# Redesigning a minibinder for a galactose-binding like protein from Calocera

The target, Calocera galactose-binding like protein: MTSLLDTSSPVIKASSTLDRASHRKNIIDRNTDTCWASANGSPQWVSFTLPKPALLKSVSLTFQGGFVATEVIISTSATSSNSKPVATIYPQDNNFRQTFKIEGDDVRIEGAVRLEFPKSSDFFGRVVLYDLDLLGDWVGDNGDATES

The starting minibinder: SREERKREYEEQLRKLIKEIEEVEEKILELLKKGKGRSEEARRYRKQLKDLRESYAMVEELAAQ

Predicted complex (target, then binder):
Amino acid sequence: MTSLLDTSSPVIKASSTLDRASHRKNIIDRNTDTCWASANGSPQWVSFTLPKPALLKSVSLTFQGGFVATEVIISTSATSSNSKPVATIYPQDNNFRQTFKIEGDDVRIEGAVRLEFPKSSDFFGRVVLYDLDLLGDWVGDNGDATES
Amino acid sequence: SREERKREYEEQLRKLIKEIEEVEEKILELLKKGKGRSEEARRYRKQLKDLRESYAMVEELAAQ
Repeated sequence: MTSLLDTSSPVIKASSTLDRASHRKNIIDRNTDTCWASANGSPQWVSFTLPKPALLKSVSLTFQGGFVATEVIISTSATSSNSKPVATIYPQDNNFRQTFKIEGDDVRIEGAVRLEFPKSSDFFGRVVLYDLDLLGDWVGDNGDATES
Repeated sequence: SREERKREYEEQLRKLIKEIEEVEEKILELLKKGKGRSEEARRYRKQLKDLRESYAMVEELAAQ
């Protein structure tokens, strides 16, 4: 099991950005002092483009308490507008790192992986994320004698 | 009257939402200074939680 985001340096997209200091790249820079913050409105979302397919095992998120996505809808889209549901998780409104195990065996993700935030603990819909990770296994790394 | 009680609850909700907004803005100000995880921000987050619980309670009463 590995970080699919640390091992791929994905293209990151987000629905909005509150200001320049709260840029979307801060979500995966693993710096506890930087974050992404969205503008007002609902829904908010982030997306990561993976270079190859993976089996998703868990999702880890660290929010700023008071600006937590209390519902997170995860979907995957290989190459087109066809999205496929993966999971829905319900983070608690706190500052702690929260890890959610993905139900089911061999849950496949590929292409654009989108996390949608239809609700926030903020009355104006804002979301503040210090860190997000997708934990799992790359498809095709089994049986390989050397890691790439 | 029923209408008078509803207006009183709505006034309470408006006051609570303003207090919530003020606390949220204090947290965002701390976040801009890299202090979003500080003890000061944690105290505002606790205050925010209490205010939001009060808002939910009054909102439920207003719906009766």

All structures and binding effects described here were predicted by computer, and none was measured in an experiment.

## Step 1: K32R

Replacing K32 with arginine in the binder's first helix left predicted binding essentially unchanged. The lysine had only grazed target D19, whereas arginine formed a salt bridge with it, and binder L31 gained contact with target Y130. The charge pair may have added little because water competes for charged groups. The starting sequence remained the working design.

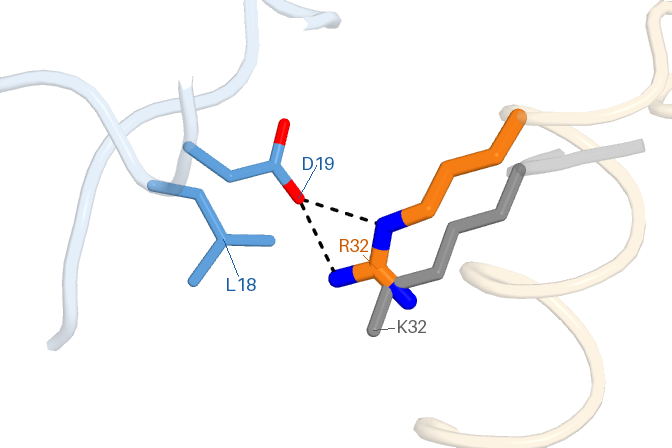
K32R beside target L18 and D19, with the old side chain in gray, the new one in orange and target residues in blue. Each close-up shows one of several predicted models, with close polar atoms joined by dashes; the text goes by what most predictions agree on, which may be fewer bonds.

## Step 2: G36L and R52K

Combining G36L in the binder's loop with R52K in its second helix lowered predicted affinity. The G36 backbone had hydrogen-bonded to target Q64, while R52 had bonded to the backbones of target G66 and S121 and paired with target D93. The variant could not be placed reliably on the target, and this step alone could not assign blame to either replacement. The pair was dropped.

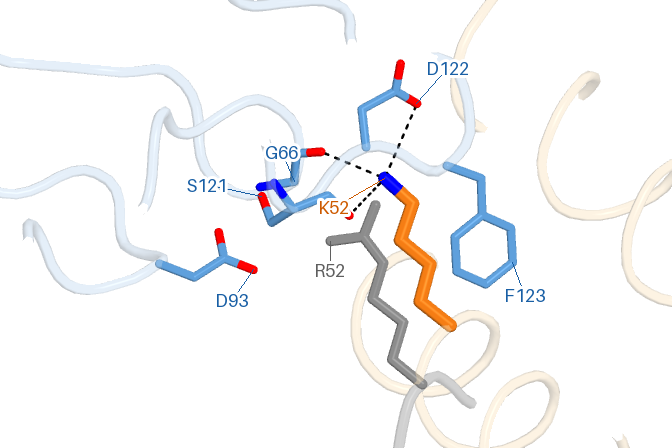
R52K with target G66, D93, S121, D122 and F123.

## Step 3: I17K

With I17K in the first helix, predicted affinity stayed about the same. Lysine rested against target F123 as isoleucine had, probably because its hydrocarbon stem can also cover an aromatic ring. Elsewhere, binder E24 met target D122 and binder R45 hydrogen-bonded to target N95, while binder L31 lost touch with target Q64. The working design kept I17.

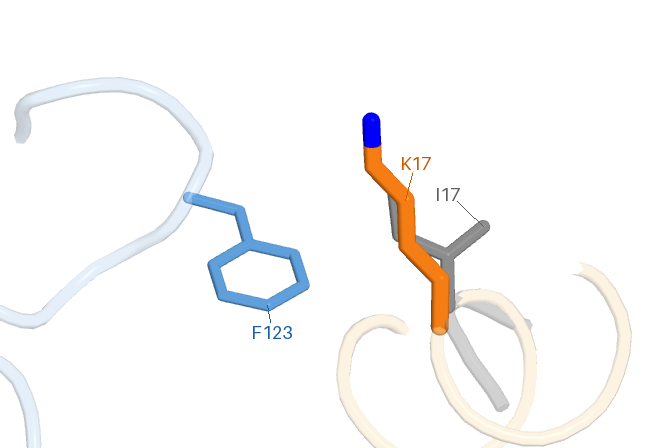
I17K next to target F123.

## Step 4: G36F

The loop replacement G36F made a poorer predicted binder. Glycine had offered a backbone hydrogen bond to target Q64, but with phenylalanine no dependable arrangement of the complex emerged. Both variants with a large side chain here had now fared badly, suggesting that the loop needed glycine's small size or its freedom to adopt unusual backbone angles. G36 stayed.

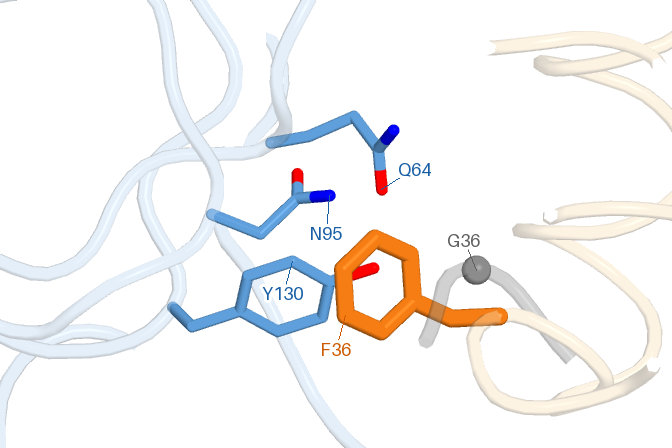
G36F with target Q64, N95 and Y130.

## Step 5: E21L and Y55L

Two leucines, E21L in the first helix and Y55L in the second, made no appreciable difference to predicted binding. E21 had touched target F124, and L21 reached target F123 as well. However, L55 only skimmed F123, where the tyrosine had sat firmly, and binder I20 lost its contact with that ring. Gains and losses on this aromatic patch may have cancelled. Neither replacement was kept.

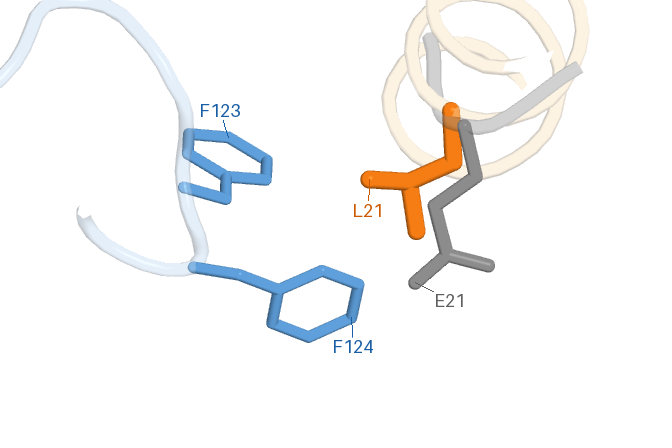
E21L beside target F123 and F124.

## Step 6: K32H

Predicted affinity held level when K32 in the first helix became histidine. Lysine's faint contact with target D19 gave way to no consistent contact at all. Since lysine, arginine and histidine performed alike despite their different interactions, this position seemed to contribute little. The working design retained K32.

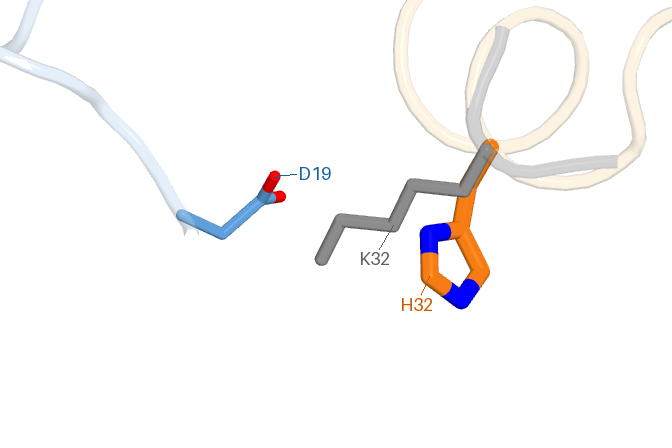
K32H near target D19.

## Step 7: R52K

On its own, R52K in the second helix increased predicted affinity and entered the working design. Lysine kept the hydrogen bond to the backbone of target S121, gave up arginine's interactions with target G66 and D93, and lay against target F123. Binder R45 also gained a hydrogen bond to target N95.

The slimmer side chain may have suited the space beside the ring well enough to outweigh a lost salt bridge. The result also pointed to G36L as the likely problem in step 2.

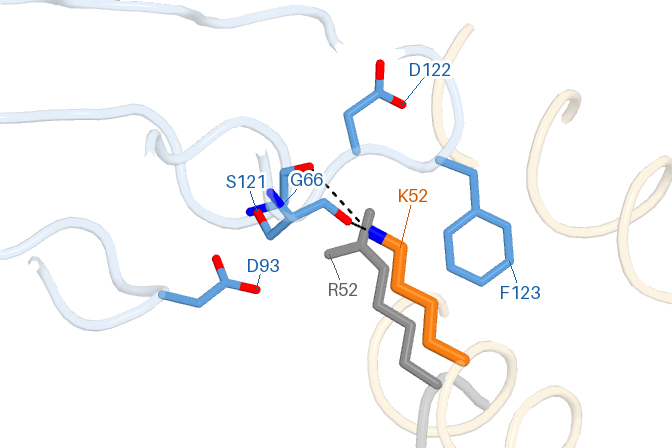
R52K among target G66, D93, S121, D122 and F123.

## Step 8: L28F

Predicted binding was reduced by L28F in the first helix. Leucine had nestled against target L18 and F67, but the phenylalanine variant had no trustworthy placement from which to read new contacts. A rigid ring may have been the wrong shape for this spot, even though it was hydrophobic. The replacement was discarded.

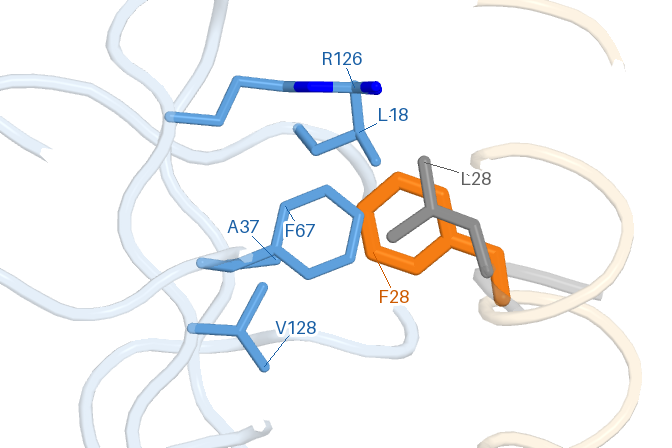
L28F with target L18, A37, F67, R126 and V128.

## Step 9: L31V

Shortening L31 to valine, late in the first helix, gave a much higher predicted affinity. Leucine had touched target Q64, V128 and Y130, while valine retained only Q64. Further back along the helix, binder E24 gained contact with target D122 and a hydrogen bond to the backbone of target F123. Binder R45 lost its bond to target N95.

Valine's own contacts did not explain so large a gain. Possibly the smaller side chain let the helix settle more favorably. V31 joined K52 in the working design.

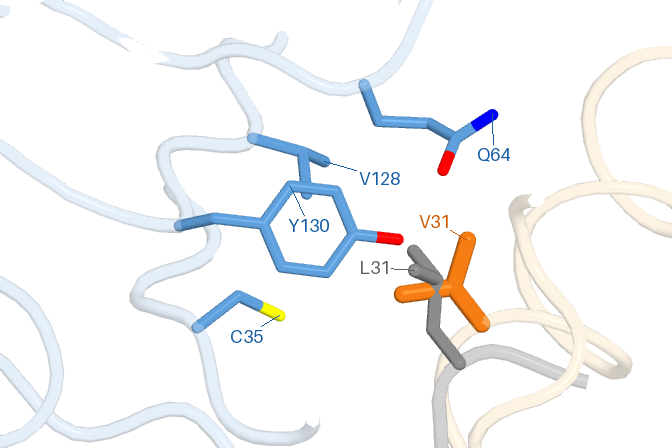
L31V with target C35, Q64, V128 and Y130.

## Step 10: I27M

Exchanging I27 for methionine in the first helix decreased predicted affinity. Isoleucine had spanned target Q64 and F67, whereas methionine met only F67. Binder R37 and R45 gained hydrogen bonds to the backbones of target T32 and D93, respectively, but these evidently did not compensate. Isoleucine's compact, branched shape probably filled the site better, and it was retained.

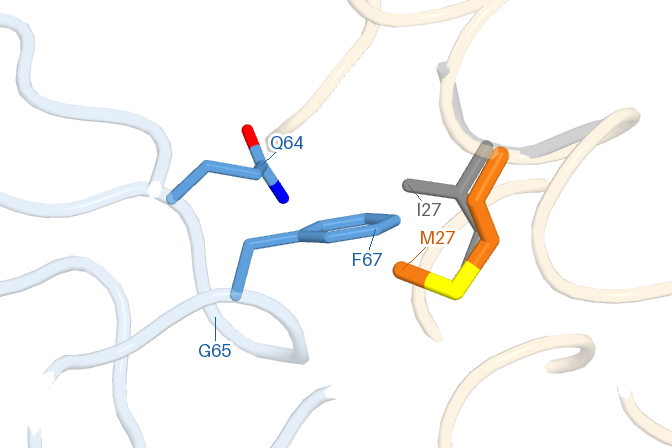
I27M beside target Q64, G65 and F67.

## Step 11: L28H

Histidine in place of the first helix's L28 produced a far poorer predicted binder. In the working design, leucine lay against target F67 and R126, and histidine left both for target L18. Together with L28F, this suggested that flat rings fitted badly here, with histidine's polarity perhaps adding a further cost. Leucine stayed in place.

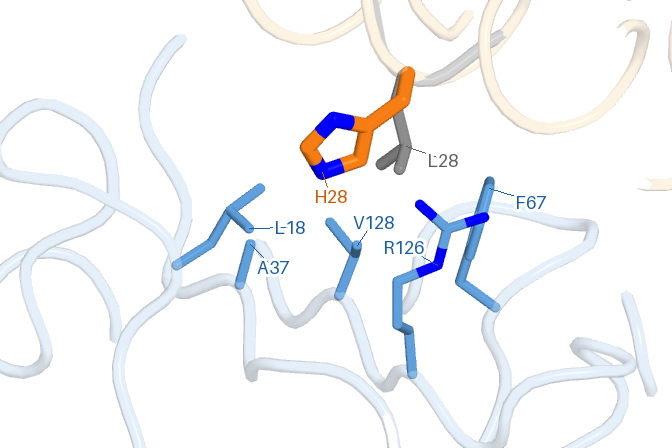
L28H with target L18, A37, F67, R126 and V128.

## Step 12: I27T

Predicted affinity was lower with I27T in the first helix. Like methionine, threonine held on to target F67 but lost target Q64. Threonine branches as isoleucine does, yet is shorter and polar, so the site appeared to need branching, reach and hydrophobicity together. The working design did not change.

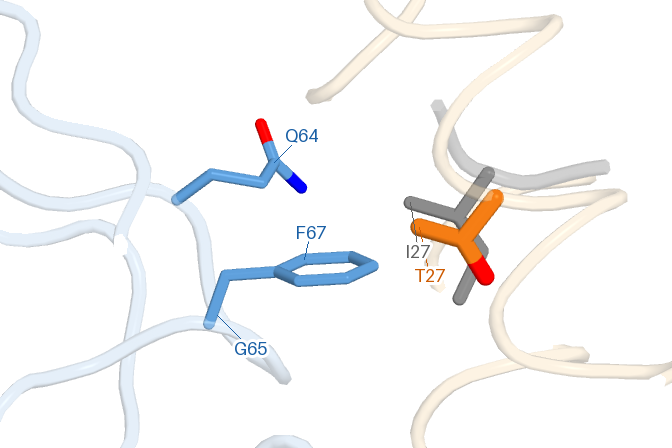
I27T beside target Q64, G65 and F67.

## Step 13: R45A

Trimming R45 to alanine in the second helix reduced predicted binding. Arginine had leaned on target G65, while alanine made no lasting contact, and binder E24 also slipped away from target D122. Arginine's length may have helped brace the binder, and its charge may have complemented target D93, its salt-bridge partner in the starting design. R45 was kept.

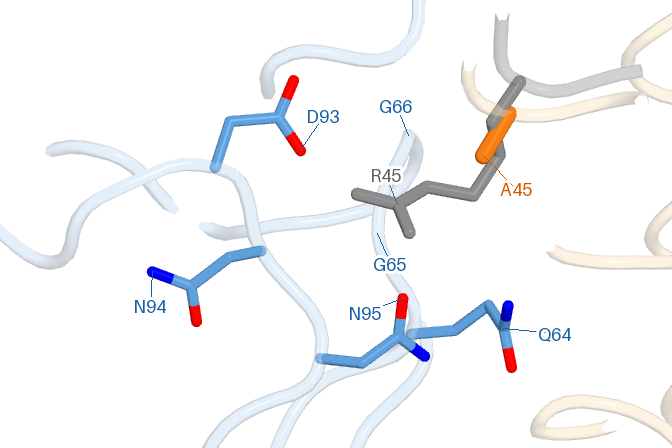
R45A with target Q64, G65, G66, D93, N94 and N95.

## Step 14: E24R and L28I

The first-helix pair E24R and L28I improved predicted binding, and both were carried forward. E24 had formed a salt bridge with target R126 while sitting near the negative target D122. R24 reversed this, pairing with D122 while lying near the positive R126. It kept target F67, lost the bond to the target F123 backbone, and added contact with target F124 and a hydrogen bond to target N40.

I28 retained leucine's contact with target F67 but not R126. Binder R37 bonded to the backbone of target T32, and binder R45 engaged target D93 through both its backbone and its charge. R24's wider reach was a plausible source of the gain, but neither replacement was tested alone.

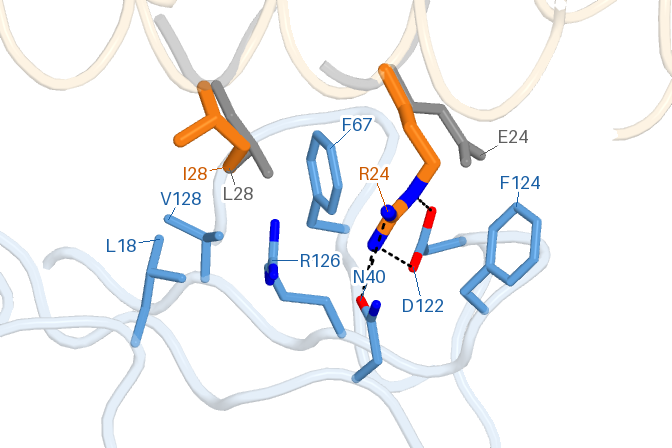
E24R and L28I with target L18, N40, F67, D122, F124, R126 and V128.

## Step 15: R37F

Predicted affinity increased with R37F in the loop. Phenylalanine lay against target N95 and Y130 as arginine had, without the hydrogen bond to the target T32 backbone. The binder's G36 backbone and R45 both gained hydrogen bonds to target N95, while R45 let go of target D93. An aromatic ring may have been a better partner for the target's tyrosine and helped position the loop. F37 became part of the working design.

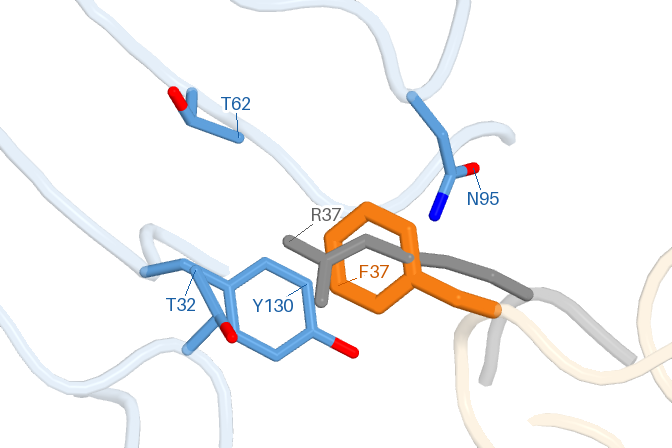
R37F with target T32, T62, N95 and Y130.

## Step 16: I17V

The first-helix replacement I17V left predicted affinity about where it was. Isoleucine had rested on target F123, whereas the shorter valine merely brushed target F124. As with I17K, the position seemed tolerant, perhaps because other binder residues also covered F123. The replacement was not adopted.

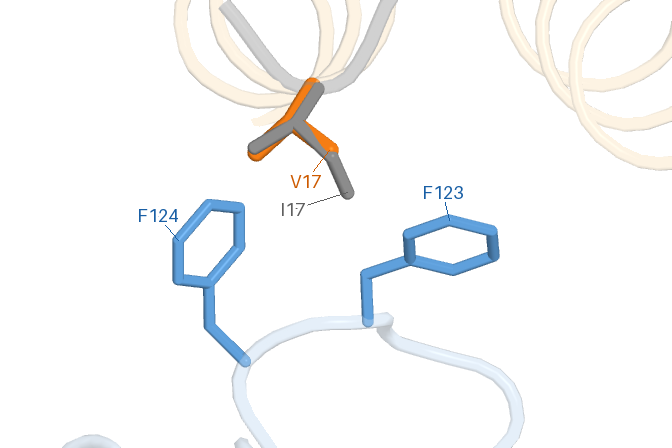
I17V near target F123 and F124.

## The design with E24R, L28I, L31V, R37F and R52K

The best design was the one reached in step 15. It was a far better predicted binder than the starting sequence, and its interface was modelled with confidence.

Its sequence: SREERKREYEEQLRKLIKEIEEVREKIIELVKKGKGFSEEARRYRKQLKDLKESYAMVEELAAQ

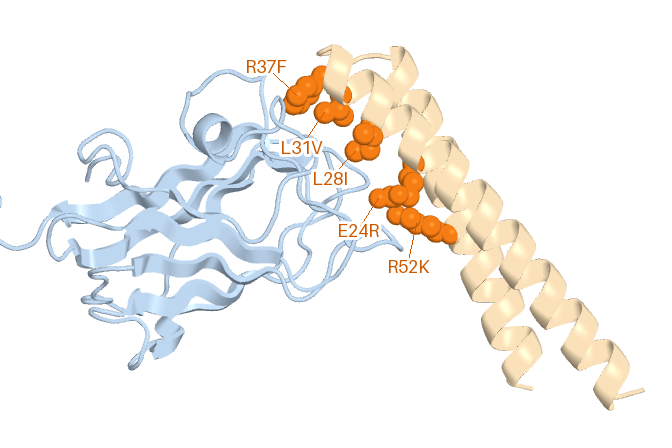
The whole final complex, with the target in pale blue, the binder in pale orange and the side chains that differ from the start as orange spheres.

## What this target wants from a binder

The predictions favored branched, aliphatic side chains where the binder's first helix crossed target Q64 and F67: isoleucine at 27, leucine or isoleucine at 28, and especially the small valine at 31. Binder I17, I20, E21 and Y55 covered target F123 and F124, a patch that tolerated some variation. Arginine at 24, facing target D122 and N40, was favored in combination with I28. Binder E25 paired with target R126 but was never varied.

In the binder's loop, the predictions favored glycine at 36, its backbone bonded to target Q64 and N95, and phenylalanine at 37 against target Y130. On the second helix, they preferred arginine to alanine at 45, near target G65 and N95, and lysine to arginine at 52, beside target S121 and F123.

The choices to avoid, by these predictions, were bulk at binder position 36, rings at 28, methionine or threonine at 27, and truncation at 45. Extra contacts alone were a poor guide: a new salt bridge at 32 made no real difference, while a smaller side chain at 31 brought the largest rise in predicted affinity.